Design review of a nanobody against a Rosenbergiella carboxymuconolactone decarboxylase family protein

The target is a carboxymuconolactone decarboxylase family protein from Rosenbergiella, and the sequence used may be just one domain of it.

Target sequence: MSSPLNPLQRAFIPIAVATALGDMPQLDQAIEQGLNQQLPISIAKEVMVHLYAYVGFPRSLNALNTLLTVVKRRKEQGIIDVEGDSSPTPTLQADSLRVGTANQTALVGQPVTGELFEFCPAIDQLLKAHLFGDLFQRPQLSWRDRELSTLCALSVMSVVSSQ

The site combines the N-terminal loop, Met1 to Asn6, with helical surface that includes Gln9, Ile13, Val17, Leu107, Val108 and the stretch from Arg144 to Val156. The binder is a 117-residue nanobody, numbered sequentially rather than by an antibody scheme.

Starting nanobody: QVQLAESGGGLVQPGGSLRLSCSASGGSLIILIMGWYRQAPGKQRELVASILMFFSKDTNYADSVKGRFTISRDNVEKRVYLEMNNLKPEDTAVYYCNAEDVLGEYWGQGTQVTVSS

Modelled complex:
């Protein structure tokens, strides 16, 4: 099938979906398929890192443990996987809130405000500082691939919620 | 279950134009890609055009339609359009709307386009 999504994106979509579902057997299979398609391990890691902001640390950590298990299993089988870019994580800005506010404004096209954030300023500050600051400044995934990962998670969270 | 509804097909003379429309309804998953495929009698189904439904409007066209067909989208309504200009007899086919979400792919029932004098 011809598609505007590139092969790396095609490979990590099932991983993002299974992570968000919390379905570790499905995730194990998705990781095997992705690695067979030359998805770098570093990309799989960063998708799971990115998703903690949407699915919580338990599902993100379980997904990372599953990735570790699959990579070890494949190594024992003599399979050589693509490690990907292991560049050091950049030093986070001292003012994650300022950086994240700027990133959020750039992504949305205007400053983000609203009644919910006035009602609960803590969630506004955490979204700006952690999601748009700490996560979005990391170079291991592009902003486009982060948004694709988010769409995967939100899509399947809606399905689970409606059940 | 995503359901796709096509419209806009018909009979047109060579050099003419048609506009196909497709809407997606049902389902709760976010649609990633929508597009158009066609199948002429005795031929395999082939891509005509596709478009990303999020972020940028990245598109993909079959070489045989580049410059003549334009795909466009409405993200909010989950709808795509195919503007077909300078139609040729070889464009005669059943045109199928296609949509892809994170889990699967969906097809419309098709709409006939016939280019004949």
């Amino acid at each position: 099938m011809s598609s505007p999504l590139n092969p790396l994106q095609r490979a990590f979509i099932p991983i993002a979906v299974a992570t968000a579902l919390g379905d570790m057997p499905q995730l194990d299979q998705a990781i095997e398929q992705g690695l067979n398609q030359q998805l770098p391990i570093s990309i799989a890691k960063e998708v799971m890192v990115h998703l903690y902001a949407y699915v919580g640390f338990p599902r993100s950590l379980n997904a990372l443990n599953t990735l570790l298990t699959v990579v070890k299993r494949r190594k024992e089988q003599g399979i050589i996987d693509v490690e990907g870019d292991s560049s050091p994580t950049p030093t986070l800005q001292a003012d994650s809130l300022r950086v994240g506010t700027a990133n959020q404004t750039a992504l949305v096209g205007q400053p983000v405000t609203g009644e919910l954030f006035e009602f609960c300023p803590a969630i506004d500050q955490l979204l700006k500082a952690h999601l748009f600051g700490d996560l979005f400044q990391r170079p291991q995934l592009s902003w486009r691939d982060r948004e694709l990962s988010t769409l995967c998670a939100l899509s399947v969270m809606s399905v689970v919620s409606s059940q | 279950q995503v359901q796709l509804a096509e419209s806009g097909g018909g009979l047109v003379q060579p050099g003419g134009s048609l506009r196909l429309s497709c809407s997606a309804s049902g389902g709760s998953l976010i649609i990633l890609i929508m597009g158009w495929y066609r199948q002429a009698p005795g031929k395999q189904r082939e891509l005509v055009a596709s478009i990303l439904m999020f972020f940028s409007k990245d598109t993909n066209y079959a070489d045989s339609v580049k410059g003549r067909f334009t795909i466009s989208r409405d993200n909010v309504e989950k709808r795509v359009y195919l503007e077909m200009n300078n139609l040729k007899p070889e464009d005669t086919a059943v045109y199928y709307c296609n949509a892809e979400d994170v889990l699967g792919e969906y097809w419309g029932q098709g709409t006939q386009v016939t280019v004949s004098s």

All structures and binding changes described here are computed predictions, not experimental observations. Each round alters the best design so far, called the parent. Changes are always to the nanobody, which at the outset has no reliably modelled position on the target.

Round 1 makes p.Ile33Lys in CDR1, where the isoleucine has no dependable contacts. The change is predicted to impair binding and is dropped. Lysine brings a flexible, charged side chain to a hydrophobic position, but the variant's placement is also uncertain, so contacts cannot explain the result.

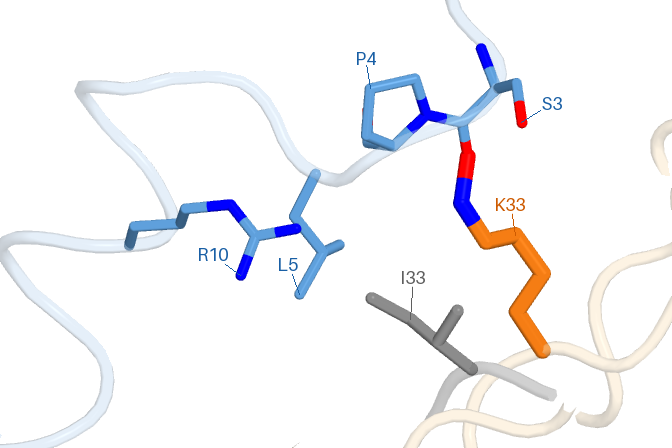
Close-up of p.Ile33Lys near target Ser3, Pro4, Leu5 and Arg10, with the old side chain gray, the new one orange and target residues blue. The close-ups each come from a single predicted structure, whose polar contacts are dashed; some don't hold up in repeat predictions, and the text doesn't count them.

Round 2 combines p.Phe54Tyr in CDR2 with p.Leu103Pro in CDR3, neither residue having known partners. The variant is a poorer predicted binder, and the parent stays. One change adds a hydroxyl and the other constrains the backbone, but without a trustworthy complex neither can be blamed.

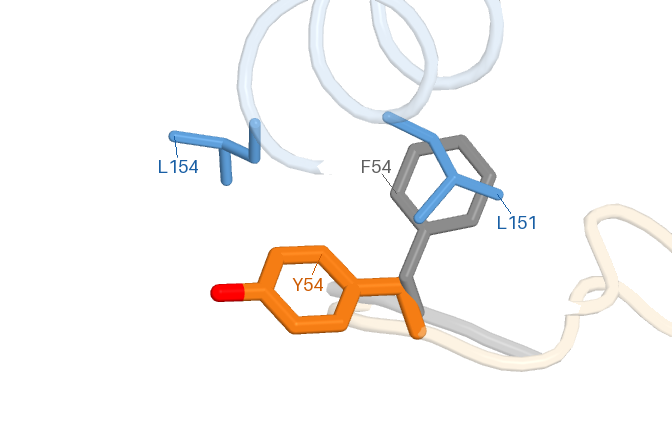
The p.Phe54Tyr change near target Leu151 and Leu154, with the old binder laid onto the new pose.

Round 3 tries p.Glu105Gln at a CDR3 glutamate with no established contacts. Predicted binding is essentially unchanged, and the change is not kept. Removing the negative charge leaves the docking as uncertain as before.

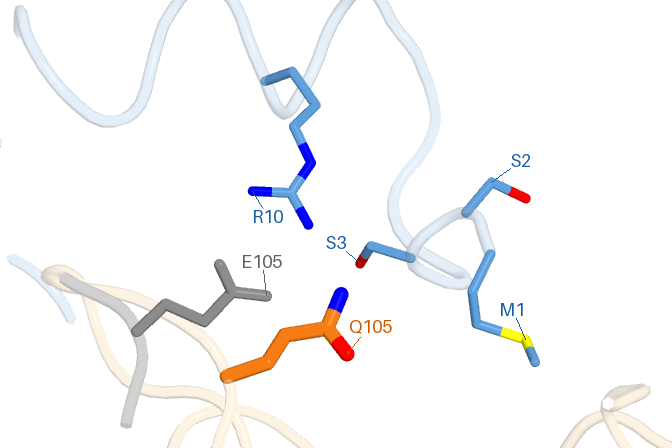
The p.Glu105Gln change beside target Met1, Ser2, Ser3 and Arg10.

Round 4 pairs p.Leu52Met in CDR2 with p.Val102Ala in CDR3, again at residues whose partners are undefined. Together they are predicted to impair binding, and both are discarded. Methionine is more flexible than leucine and alanine is smaller than valine, but no credible interface shows whether either difference matters.

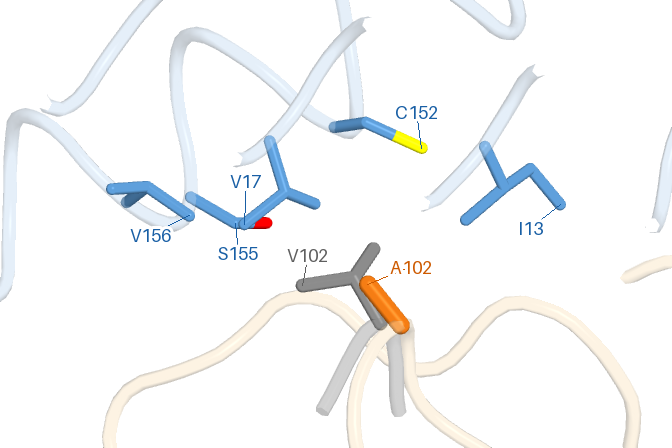
The p.Val102Ala change near target Ile13, Val17, Cys152, Ser155 and Val156.

Round 5 alters two CDR2 neighbours with no assignable contacts, through p.Ser50Lys and p.Ile51Val. The predicted effect on binding is negligible, so the starting design remains the parent. The added charge and shortened hydrophobic side chain still yield no settled complex.

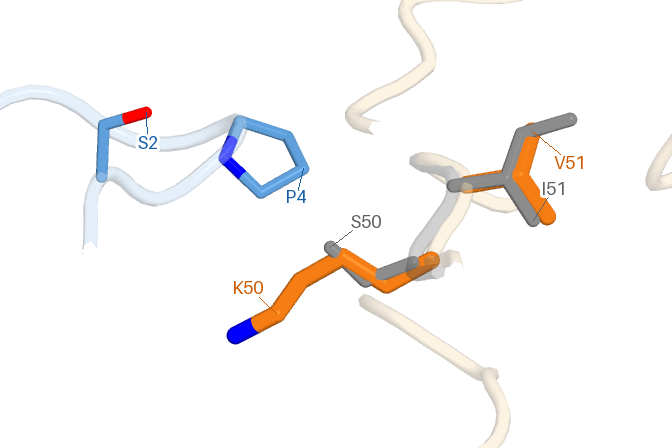
The p.Ser50Lys and p.Ile51Val changes near target Ser2 and Pro4.

Round 6 makes p.Leu52Tyr and p.Phe55Lys in CDR2, replacing hydrophobic residues that have no defined partners. The pair is predicted to improve binding and becomes the parent. An interface can now be described. Binder Tyr52 lies against target Leu5 and Arg144 and hydrogen-bonds to Gln9. Binder Lys55 rests on target Leu107 and hydrogen-bonds to its backbone, while its own backbone bonds to target Glu147. Both new residues combine nonpolar surface with a polar tip, which plausibly suits this mixed patch, although this round cannot divide the credit.

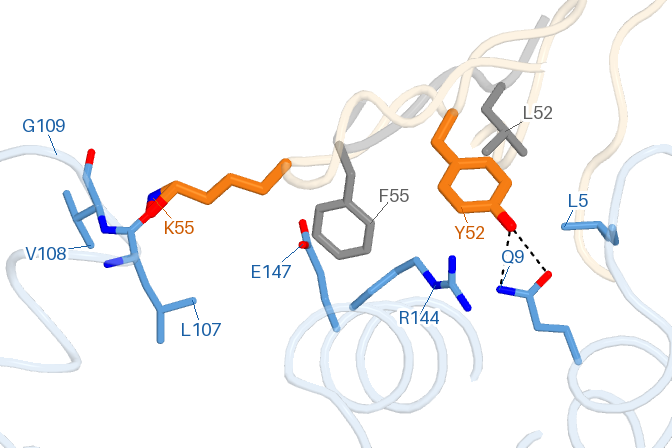
The p.Leu52Tyr and p.Phe55Lys changes among target Leu5, Gln9, Leu107, Arg144 and Glu147.

Round 7 introduces p.Val102Pro in CDR3, where the valine touches target Val17, Cys152 and Ser155. The result is a better predicted binder and is carried forward. Proline itself keeps only Cys152, but other binder residues gain contacts: Leu29 with target Val156, Leu32 with Cys152 and Leu103 with Val17. The ring may hold CDR3 in a shape that lets the surrounding hydrophobic side chains settle against the helices.

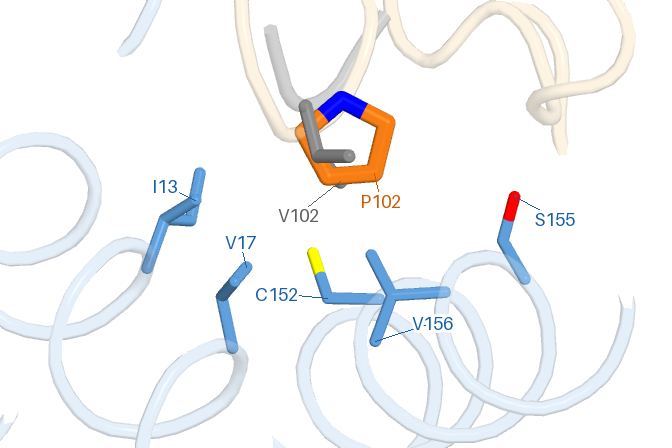
The p.Val102Pro change facing target Ile13, Val17, Cys152, Ser155 and Val156.

Round 8 tests p.Ile30Tyr in CDR1. The isoleucine sits against target Leu151 and Ser155, and its backbone hydrogen-bonds to Ser155. The change is predicted to impair binding and is set aside. Tyrosine reaches additionally to target Leu154 and Ser158, while binder Leu32 picks up Leu151 and Pro102 picks up Ser155. However, the backbone bond disappears, and binder Leu29 loses target Ser155, Val156 and Val159. The larger ring seems to gain its reach at the expense of the rest of CDR1.

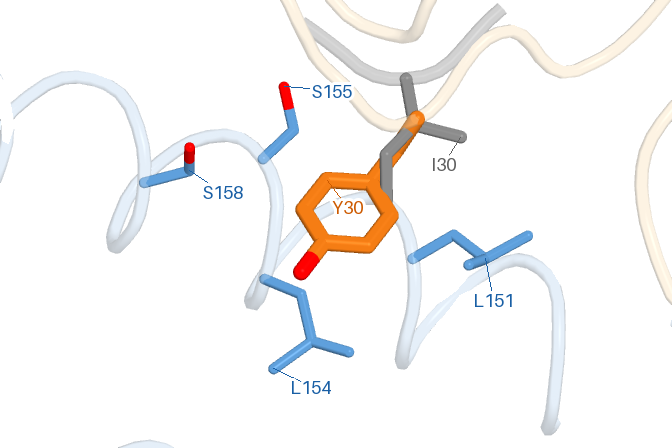
The p.Ile30Tyr change alongside target Leu151, Leu154, Ser155 and Ser158.

Round 9 makes p.Asp58Gln at a CDR2 aspartate that forms a salt bridge with target Arg144. This gives a poorer predicted binder, and the aspartate stays. Glutamine still hydrogen-bonds to the arginine, but a neutral amide probably cannot replace the attraction between opposite charges. Binder framework residue Leu47 also loses touch with target Pro4.

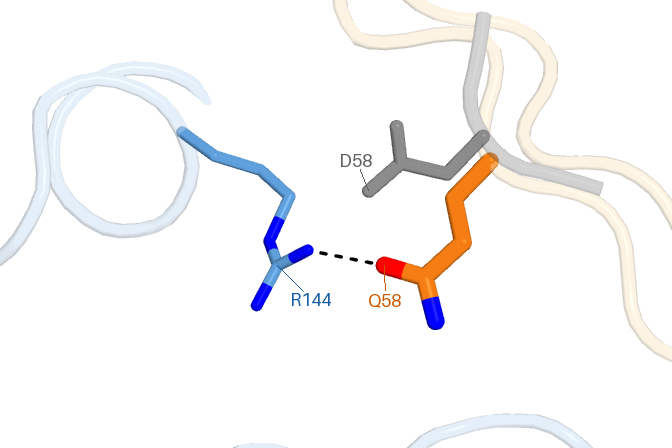
The p.Asp58Gln change opposite target Arg144.

Round 10 combines p.Ile33Tyr with p.Tyr52Gln. In the parent, Ile33 rests on target Pro4 and Leu5, while Tyr52 contacts Leu5 and Arg144 and bonds to Gln9. The pair is predicted to impair binding severely and is rejected. The nanobody can no longer be placed with confidence. Added bulk at position 33 could crowd the target's N-terminal loop, and glutamine at 52 gives up the ring's packing surface, but the two effects cannot be separated.

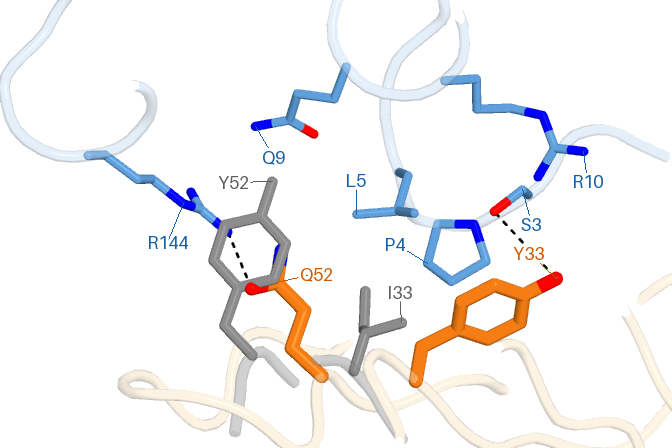
The p.Ile33Tyr and p.Tyr52Gln changes around target Pro4, Leu5, Gln9 and Arg144.

Round 11 makes p.Tyr52Leu alone, returning the starting residue in place of the tyrosine that touches target Leu5, Gln9 and Arg144. The variant is a far poorer predicted binder, so Tyr52 is retained. Leucine contacts target Pro4 and Leu5, but neither bonds to Gln9 nor reaches Arg144. Elsewhere, binder Tyr37 loses its hydrogen bond to the backbone of target Ser2, Leu47 loses Pro4 and Phe54 loses Arg144. This isolates the tyrosine as important in the current parent, probably because its ring and hydroxyl together link the target's N-terminal region to the Arg144 helix.

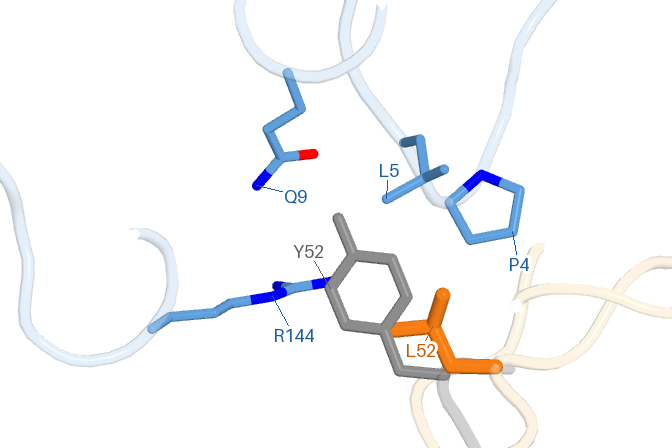
The p.Tyr52Leu change among target Pro4, Leu5, Gln9 and Arg144.

Round 12 tries p.Phe54His in CDR2, where the phenylalanine lies across target Arg144, Glu147, Leu148 and Leu151. The change is predicted to impair binding greatly and is not adopted. Histidine keeps the other partners but loses Leu151. Binder Leu32 and Tyr52 gain some packing, while Leu29 loses target Val156, Leu47 loses Pro4 and Lys55 loses its bond to Leu107. A smaller, polar ring is probably a poor match for the leucines on this helix face.

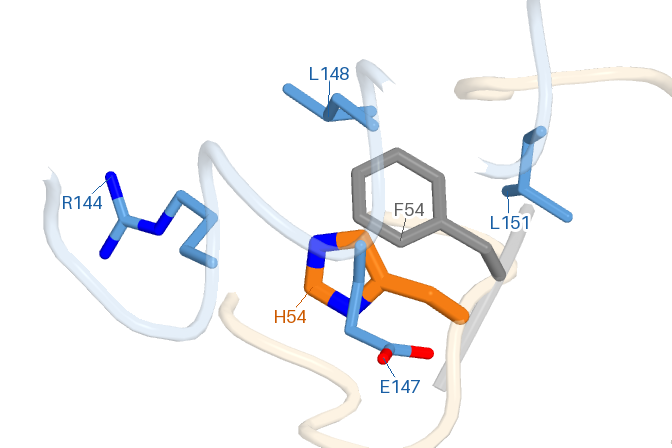
The p.Phe54His change against target Arg144, Glu147, Leu148 and Leu151.

Round 13 makes p.Phe54Ile, replacing the same ring over target Arg144, Glu147, Leu148 and Leu151. The change is predicted to improve binding, and this design becomes the parent. Isoleucine gives up Arg144 but holds Glu147 and both leucines, and binder Tyr52 now also packs against target Gln9. Taken with the histidine result, this suggests that position 54 needs nonpolar contact extending to Leu151 more than it needs an aromatic ring.

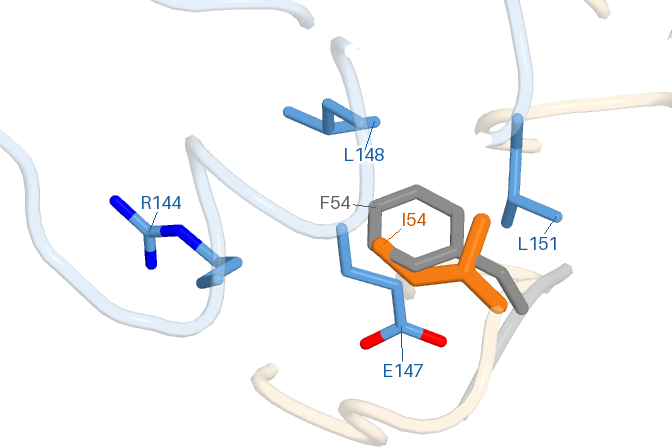
The p.Phe54Ile change against target Arg144, Glu147, Leu148 and Leu151.

Round 14 makes p.Ile33Val, shortening the CDR1 side chain that rests on target Pro4 and Leu5. The variant is a poorer predicted binder and is dropped. Valine keeps both partners, and binder Leu32 gains target Leu151, but Leu29 loses Ser155 and Val156 and the Ile30 backbone loses its bond to Ser155. Removing one carbon may shift CDR1 enough to loosen its hold on the helix.

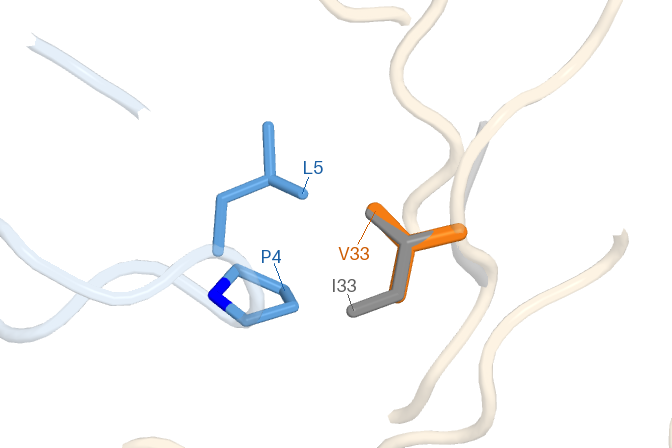
The p.Ile33Val change next to target Pro4 and Leu5.

Round 15 combines p.Ile33Val with p.Ser50Val in CDR2. Ile33 touches target Pro4 and Leu5, and Ser50 touches Pro4. The pair is predicted to impair binding, leaving the parent in place. Both valines keep those contacts. Binder Ile30 gains target Leu154, and Leu32 exchanges Leu148 for Ile13 and Leu151, but Leu29 loses Val156 and Tyr52 loses its hydrogen bond to Gln9. Valine at 50 evidently does not rescue the shorter residue at 33, and its own effect remains unknown.

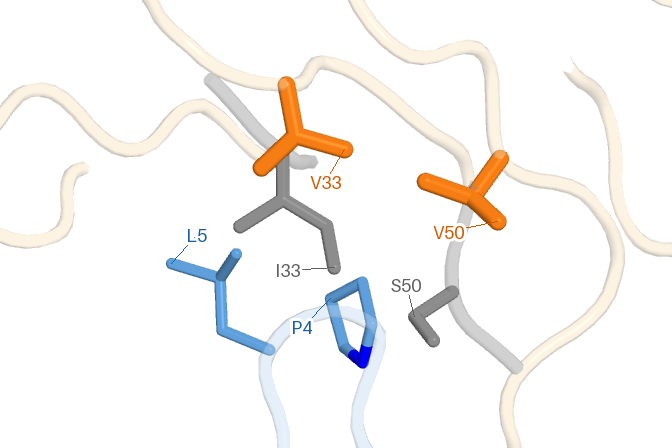
The p.Ile33Val and p.Ser50Val changes next to target Pro4 and Leu5.

Round 16 pairs p.Ile30Tyr with p.Ser56Thr in CDR2. Ile30 contacts target Leu151 and Ser155, with a backbone bond to the latter, and Ser56 lies against Arg144. Predicted binding stays about level, and the parent is kept. Tyr30 adds target Leu154 and this time preserves the backbone bond, while Thr56 trades Arg144 for a hydrogen bond to Glu147. Binder Leu32 and Tyr52 gain packing, but Leu29 loses target Val156 and Leu32 loses Cys152. Gains and losses may cancel. Since the parent also differs from that of round 8, threonine cannot be credited with offsetting the tyrosine.

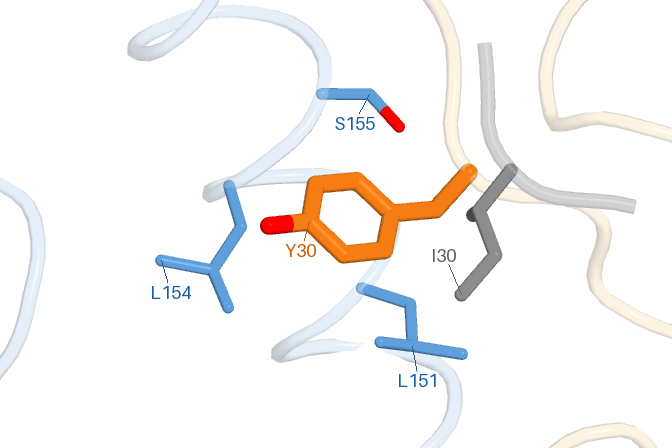
The p.Ile30Tyr change alongside target Leu151, Leu154 and Ser155.

The best design overall comes from round 13 and carries p.Leu52Tyr, p.Phe54Ile, p.Phe55Lys and p.Val102Pro. It is a far better predicted binder than the start, with an interface modelled at moderate confidence.

Final nanobody: QVQLAESGGGLVQPGGSLRLSCSASGGSLIILIMGWYRQAPGKQRELVASIYMIKSKDTNYADSVKGRFTISRDNVEKRVYLEMNNLKPEDTAVYYCNAEDPLGEYWGQGTQVTVSS

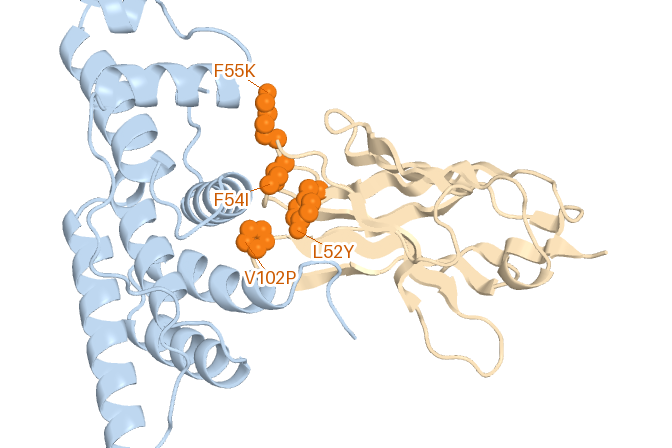
The whole final complex, with the target pale blue, the binder pale orange and side chains that differ from the start shown as orange spheres.

The predictions favor a binder that spans the target's N-terminal loop and the helix running from Arg144 to Val156. CDR2 carries the clearest preferences: tyrosine at 52 to bond with target Gln9 and lie against Arg144, a branched hydrophobic residue at 54 to cover Leu148 and Leu151, and aspartate at 58 to pair with Arg144. Lys55 bonds to target Glu147 through its backbone, but the value of its side chain is never isolated.

The hydrophobic helical surface is best served in these models by binder Leu29, Ile30 and Leu32, with proline at 102 against target Cys152 and Leu103 against Val17. At the target's N-terminus, isoleucine is favored at binder position 33 over Pro4 and Leu5. It is joined by Leu47 and Ser50 on Pro4, Trp107 on Met1, and hydrogen bonds from Tyr37 to the Ser2 backbone and from Glu100 to Ser3.

The predictions argue against leucine at 52, a polar ring at 54, loss of the charge at 58, and a shorter or charged residue at 33. Tyrosine at 30 offers no predicted gain. They favor changes that leave neighbouring contacts intact, especially those of CDR1 around target Ser155 and Val156, over changes that merely extend one side chain's reach.